The target is the FlgN protein from Bacteroidota.

Target sequence: MTKTLYDTGLETELQELYIQVTHWLQDISFLESETLFFRKGIDSYLPEATPPTDKSRFLLMINGQEKQLEALKIKISEFLTLIEPYISDLKKEMNFRLLEQYNNLQTELQELFADVRSTKKELFRYTKSTLSPANAIL

Starting minibinder: MDELVEKVKEALRNNPEEVAELLKGRTPEEIFIVMLAVDDPDDIEYLAKHGFPEYYEFYKKAKKSR

Every structure and outcome here is a computed prediction, with no experimental confirmation.

## Trial 1: V38R

The binder's Val38 sits in a loop, where its backbone hydrogen-bonds to target Lys120. Is the V38R variant expected to keep, gain or lose binding?

Result: Likely to lose binding, by a wide margin. No reliable bound arrangement emerges, so there are no new contacts to explain the loss. A positive charge may be unwelcome near the target's Lys120 and Arg117.

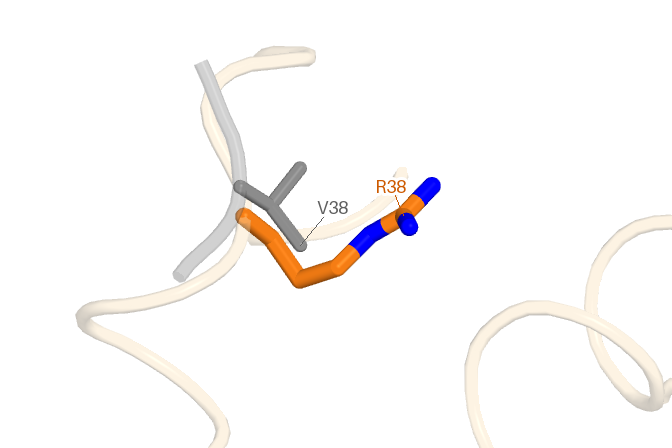
V38R, with the old side chain in gray and the new one in orange; target residues, blue in close-ups, are too distant to appear here. The close-ups each come from a single predicted structure, whose polar contacts are dashed; the text counts only contacts that most of the models share.

## Trial 2: D2P/Y59E

In the binder's helix 1, Asp2 forms a salt bridge with target Lys128. In helix 5, Tyr59 rests against target Phe30, Ser33 and Glu34, hydrogen-bonding to the last. Does D2P/Y59E gain or lose predicted affinity?

Result: It loses a great deal of predicted affinity. Pro2 only grazes Lys128, and Glu59 makes just a hydrogen bond to Ser33. The lost salt bridge, the lost aromatic packing or repulsion from Glu34 could each contribute.

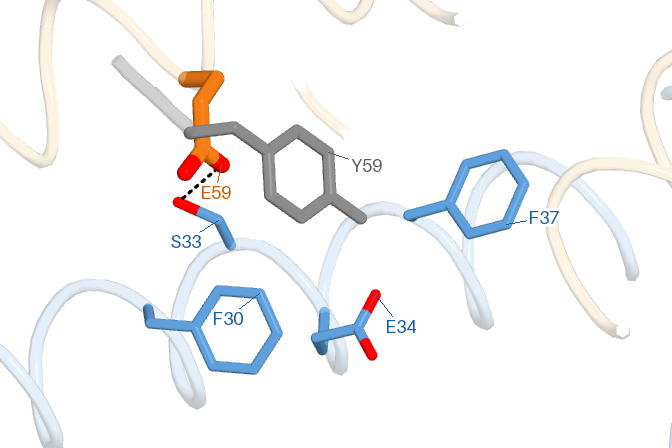
Y59E with target Phe30, Ser33, Glu34 and Phe37.

## Trial 3: M1W/I44R

The binder's Met1 brushes target Lys128, while Ile44, in helix 4, lies against target Phe30. Is predicted binding preserved in M1W/I44R?

Result: No, it is predicted to fall sharply. The variant cannot be placed on the target with confidence. Putting a charge at a hydrophobic contact is a plausible cause, though the bulky Trp1 may share the blame.

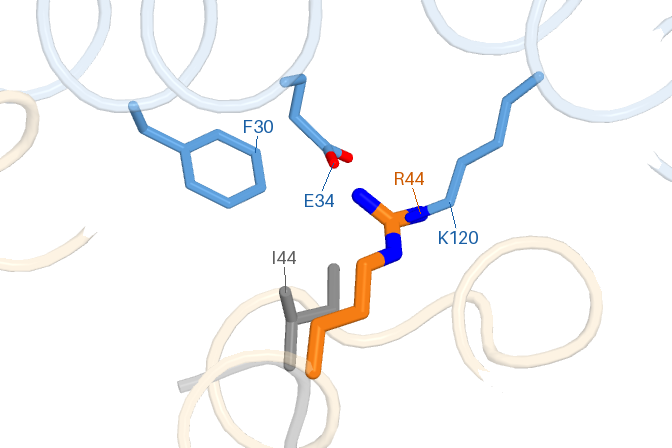
I44R, with the variant laid onto the earlier design's pose, beside target Phe30, Glu34 and Lys120.

## Trial 4: E29T

Glu29, in the binder's helix 3, touches target Tyr45 and Leu131. How does E29T compare on predicted binding with the best design so far, still the starting sequence?

Result: Predicted to be ahead of it. Thr29 stays against Tyr45 and adds a hydrogen bond to its backbone, while binder Leu36 trades target Phe37 for Lys120. A short hydroxyl-bearing side chain probably suits this largely nonpolar spot better than a long, charged one. E29T is carried forward.

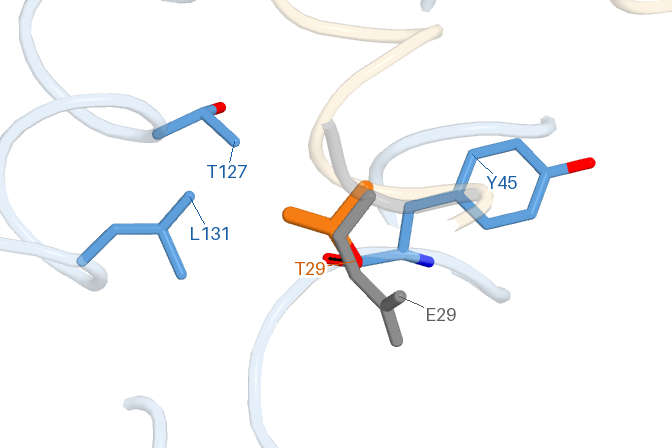
E29T with target Tyr45, Thr127 and Leu131.

## Trial 5: F58H

Phe58, in the binder's helix 5, leans on target Ser33. Is F58H expected to undermine what the best design so far does well?

Result: No, its predicted binding keeps pace. His58 makes a backbone hydrogen bond to Ser33 and touches target Leu36, so a smaller, more polar ring seems acceptable. The mutation is not kept.

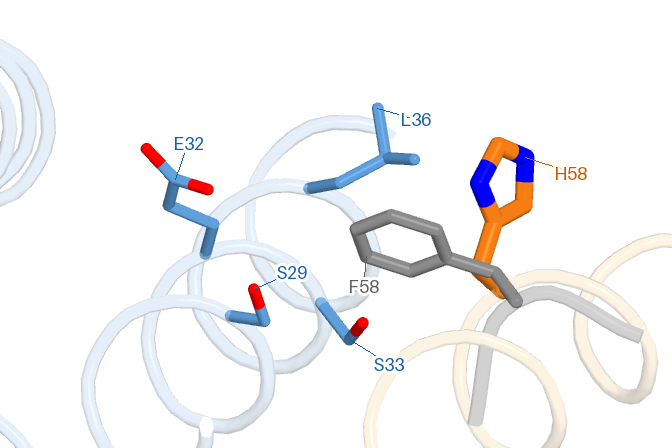
F58H with target Ser29, Glu32, Ser33 and Leu36.

## Trial 6: L36Q

The binder's own Leu36, in helix 3, nestles among target Phe38, Lys120, Leu123 and Phe124. Should we expect L36Q to keep, gain or lose binding?

Result: Likely to lose binding heavily. Gln36 retains the other neighbors but no longer reaches Leu123. Burying a polar amide among hydrophobic side chains probably costs more than this modest change in contacts suggests.

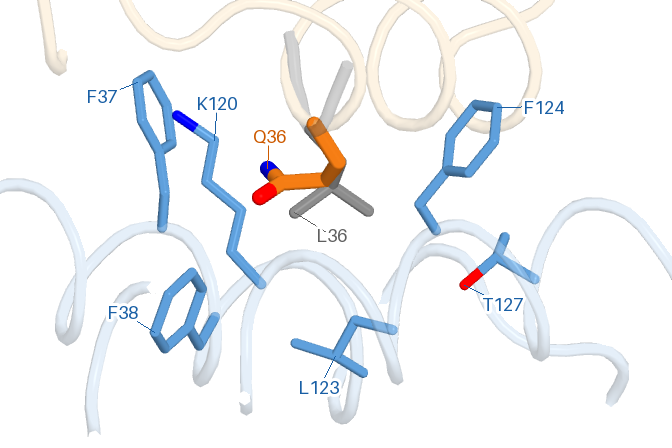
L36Q with target Phe37, Phe38, Lys120, Leu123, Phe124 and Thr127.

## Trial 7: Y59F

The binder's Tyr59 now touches target Phe30 and Ser33, with hydrogen bonds to Glu34 and the Ser33 backbone. Does Y59F, which removes its hydroxyl, gain or lose predicted affinity?

Result: Neither; predicted affinity is about the same. Phe59 settles against target Ser33 and Phe37, and binder Asp39 gains a salt bridge to target Lys120. The hydroxyl appears dispensable, perhaps because the new contacts compensate. Tyr59 stays.

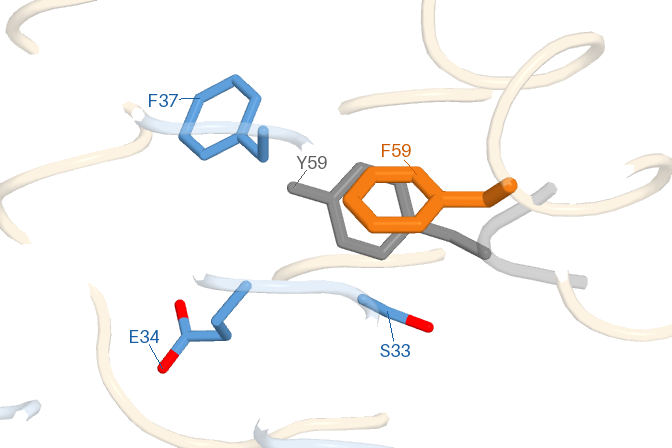
Y59F, with the old binder laid onto the new pose, beside target Ser33, Glu34 and Phe37.

## Trial 8: D2K/L36M

Binder Asp2 pairs with target Lys128, and binder Leu36 fills the patch around target Phe38, Leu123 and Phe124. Does predicted binding survive D2K/L36M?

Result: No, it is predicted to be greatly reduced. Lys2 has no lasting target contact, and Met36 exchanges Phe38 for target Phe37. Reversing the charge may repel Lys128, and flexible methionine may fit less snugly than leucine, but this trial cannot separate the two.

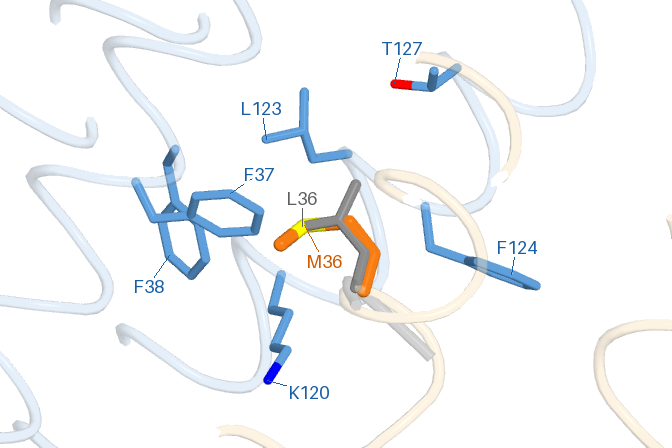
L36M with target Phe37, Phe38, Lys120, Leu123, Phe124 and Thr127.

## Trial 9: I31R/S65N

Ile31, in the binder's helix 3, makes no consistent target contact. Ser65, in its tail, touches target Gln26 and forms a backbone hydrogen bond to it. How does I31R/S65N stack up against the best design so far?

Result: Roughly level in predicted binding. Neither new residue holds a contact with the target, which suggests that the Gln26 interaction contributes little. Neither mutation is kept.

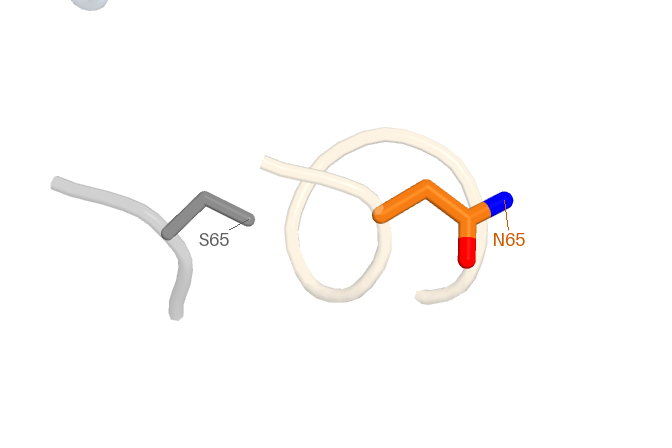
S65N, with the old binder laid onto the new pose and no target residue near enough to draw.

## Trial 10: F32K/F58Y

Phe32, in the binder's helix 3, lies among target Phe37, Gly41, Tyr45, Leu123 and Thr127, while binder Phe58 touches target Ser33. Is F32K/F58Y predicted to undermine the interface?

Result: Yes, severely, and the prediction yields no convincing complex. Since position 58 tolerates histidine, the likelier culprit is a charged lysine replacing a ring in a hydrophobic pocket, although neither mutation is tested alone.

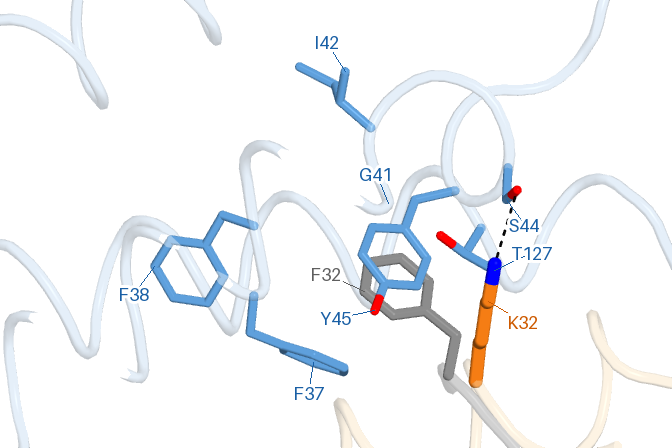
F32K with target Phe37, Phe38, Gly41, Ile42, Ser44, Tyr45 and Thr127.

## Trial 11: M1L/P28G

Binder Met1 now rests on target Leu131, and Pro28, in helix 3, on target Tyr45. Is M1L/P28G expected to keep, gain or lose binding?

Result: Likely to lose binding. Leu1 touches target Lys128 instead, and Gly28 hardly reaches Tyr45. Binder Tyr55 also loses target Lys40, and Tyr59 its hydrogen bond to target Glu34. Giving up proline's ring and rigidity may explain the drop, but Leu1 could contribute.

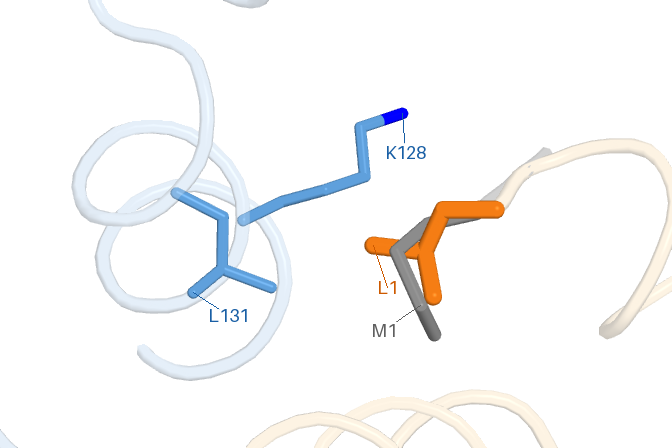
M1L with target Lys128 and Leu131.

## Trial 12: L36W/I44E

Binder Leu36 sits against target Phe38, Lys120, Leu123 and Phe124, and binder Ile44 against target Phe30. Does predicted affinity rise or fall with L36W/I44E?

Result: Predicted affinity falls steeply, and no trustworthy binding arrangement is found. Tryptophan may be too large for its pocket, and glutamate may be a poor partner for Phe30, especially near target Glu34. Either could be enough.

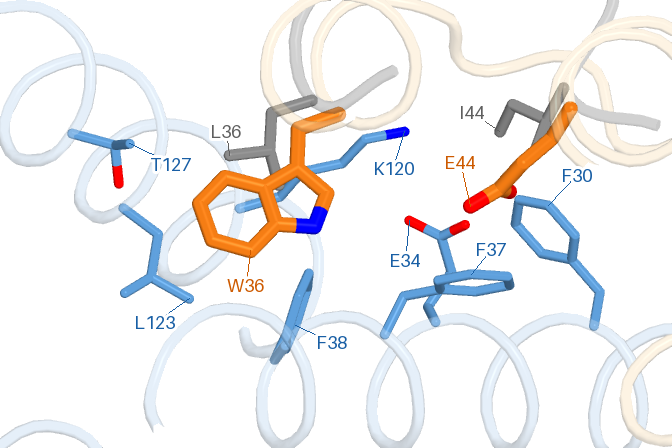
L36W/I44E with target Phe30, Glu34, Phe37, Phe38, Lys120, Leu123 and Thr127.

## Trial 13: E30Q

Glu30, in the binder's helix 3, only skims target Leu131. Is predicted binding preserved when E30Q removes its charge?

Result: Yes, it is predicted to be essentially preserved. Gln30 makes no persistent target contact, so the charge seems to matter little here. Glu30 stays.

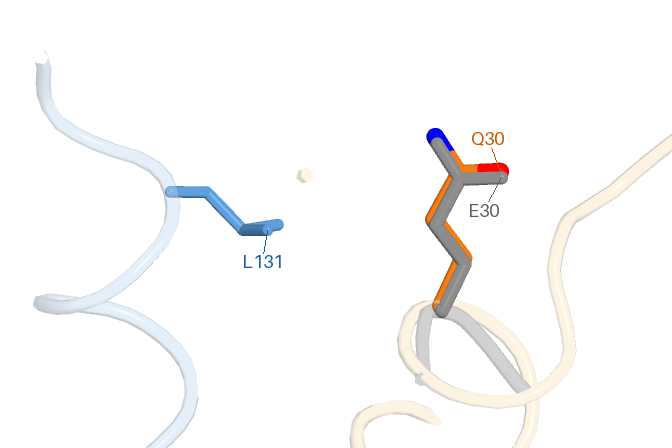
E30Q with target Leu131.

## Trial 14: I33A/K63W

Ile33, in the binder's helix 3, contacts target Phe124, Thr127, Lys128 and Leu131. Lys63, in helix 5, has no regular partner on the target. Where does I33A/K63W stand against the best design so far?

Result: Ahead of it in predicted binding. Ala33 keeps Phe124 and Thr127, and Trp63 reaches target Leu36. Binder Thr29 gains contact with target Pro47 and a backbone-to-backbone hydrogen bond with Tyr45, though binder Tyr59 loses target Phe30 and Glu34.

Alanine may let helix 3 settle closer, while tryptophan may add useful hydrophobic surface. Neither can be credited alone, and both are carried forward.

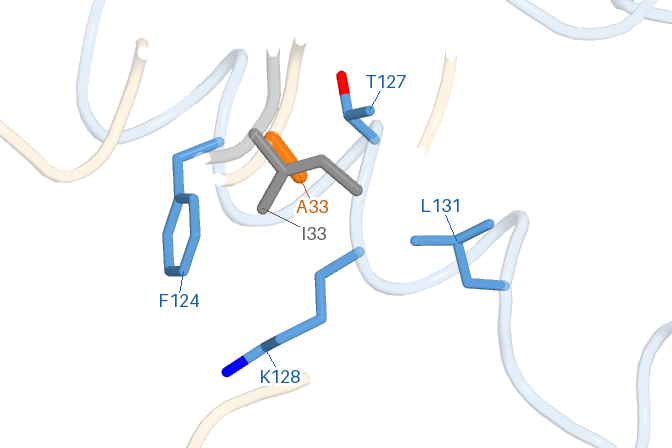
I33A with target Phe124, Thr127, Lys128 and Leu131.

## Trial 15: T29E

Binder Thr29 now hydrogen-bonds to the backbone of target Tyr45 through both its side chain and its backbone, and touches target Pro47 and Leu131. Is restoring glutamate with T29E expected to undermine the design?

Result: Yes, predicted binding weakens. Glu29 merely rests on Tyr45, and binder Ala33 loses target Thr127. Together with trial 4, this suggests that threonine's small size and hydroxyl help it fit against this part of the target.

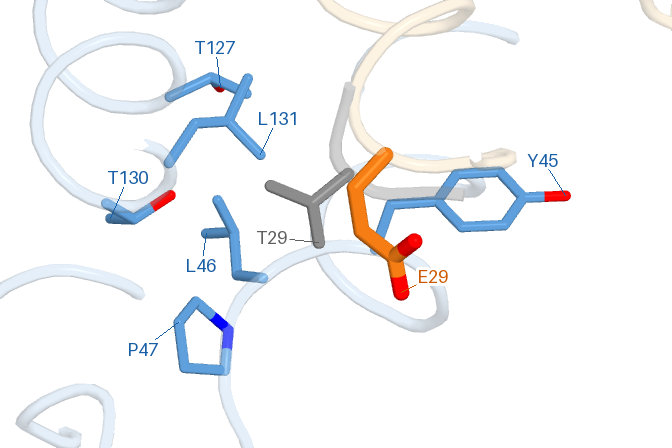
T29E with target Tyr45, Leu46, Pro47, Thr127, Thr130 and Leu131.

## Trial 16: D43E/Y55F

Asp43, in the binder's helix 4, has no stable target contact. Tyr55, in helix 5, lies against target Phe37 and Lys40 and hydrogen-bonds to the Phe37 backbone. Should we expect D43E/Y55F to keep, gain or lose binding?

Result: Likely to lose binding. Phe55 touches target Phe37 and Tyr45 but lacks the hydrogen bond and the Lys40 contact. Glu43 still has no partner, so the missing hydroxyl is the likelier cause, though it is not isolated.

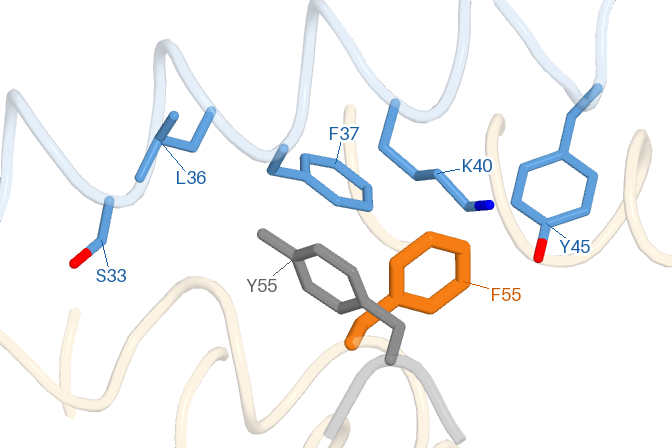
Y55F with target Ser33, Leu36, Phe37, Lys40 and Tyr45.

## The final design

The best design overall comes from trial 14. It carries E29T/I33A/K63W and is predicted to bind far better than the start, with a confidently modelled interface.

Final sequence: MDELVEKVKEALRNNPEEVAELLKGRTPTEIFAVMLAVDDPDDIEYLAKHGFPEYYEFYKKAWKSR

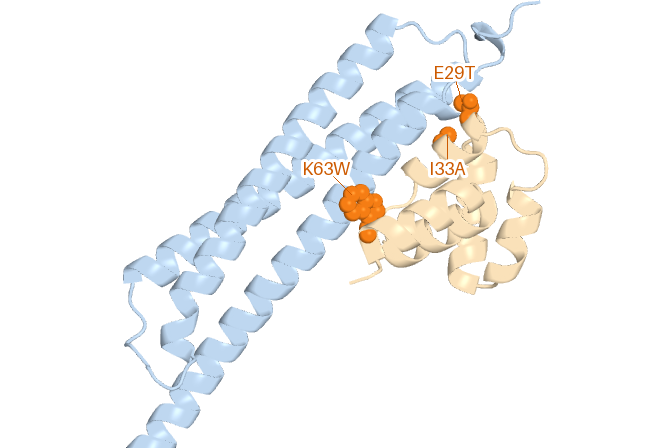
The whole final complex, with the target in pale blue, the binder in pale orange and the side chains changed by E29T/I33A/K63W as orange spheres.

## What this target wants

The predictions favor a hydrophobic center on the binder's helix 3, with an aromatic Phe32 and a medium-sized Leu36 facing the target's Phe37, Phe38, Tyr45, Leu123 and Phe124. Beside them, threonine beats glutamate at binder position 29, where it hydrogen-bonds to the target's backbone. Leu36 and Thr29 have the firmest support, since each is tested alone.

Paired mutations point more tentatively to a small binder residue at 33 together with tryptophan at 63, and to keeping Pro28, a hydrophobic Ile44, the Tyr55 hydroxyl and an acidic Asp2 opposite target Lys128. Binder positions 30, 31 and 65 tolerate the changes tried, while 58 accepts histidine and 59 phenylalanine.

Above all, the predictions favor keeping polar and charged side chains away from the hydrophobic contacts: every variant that puts one at binder position 32, 36 or 44 fares far worse, as does arginine at 38, near the target's basic residues.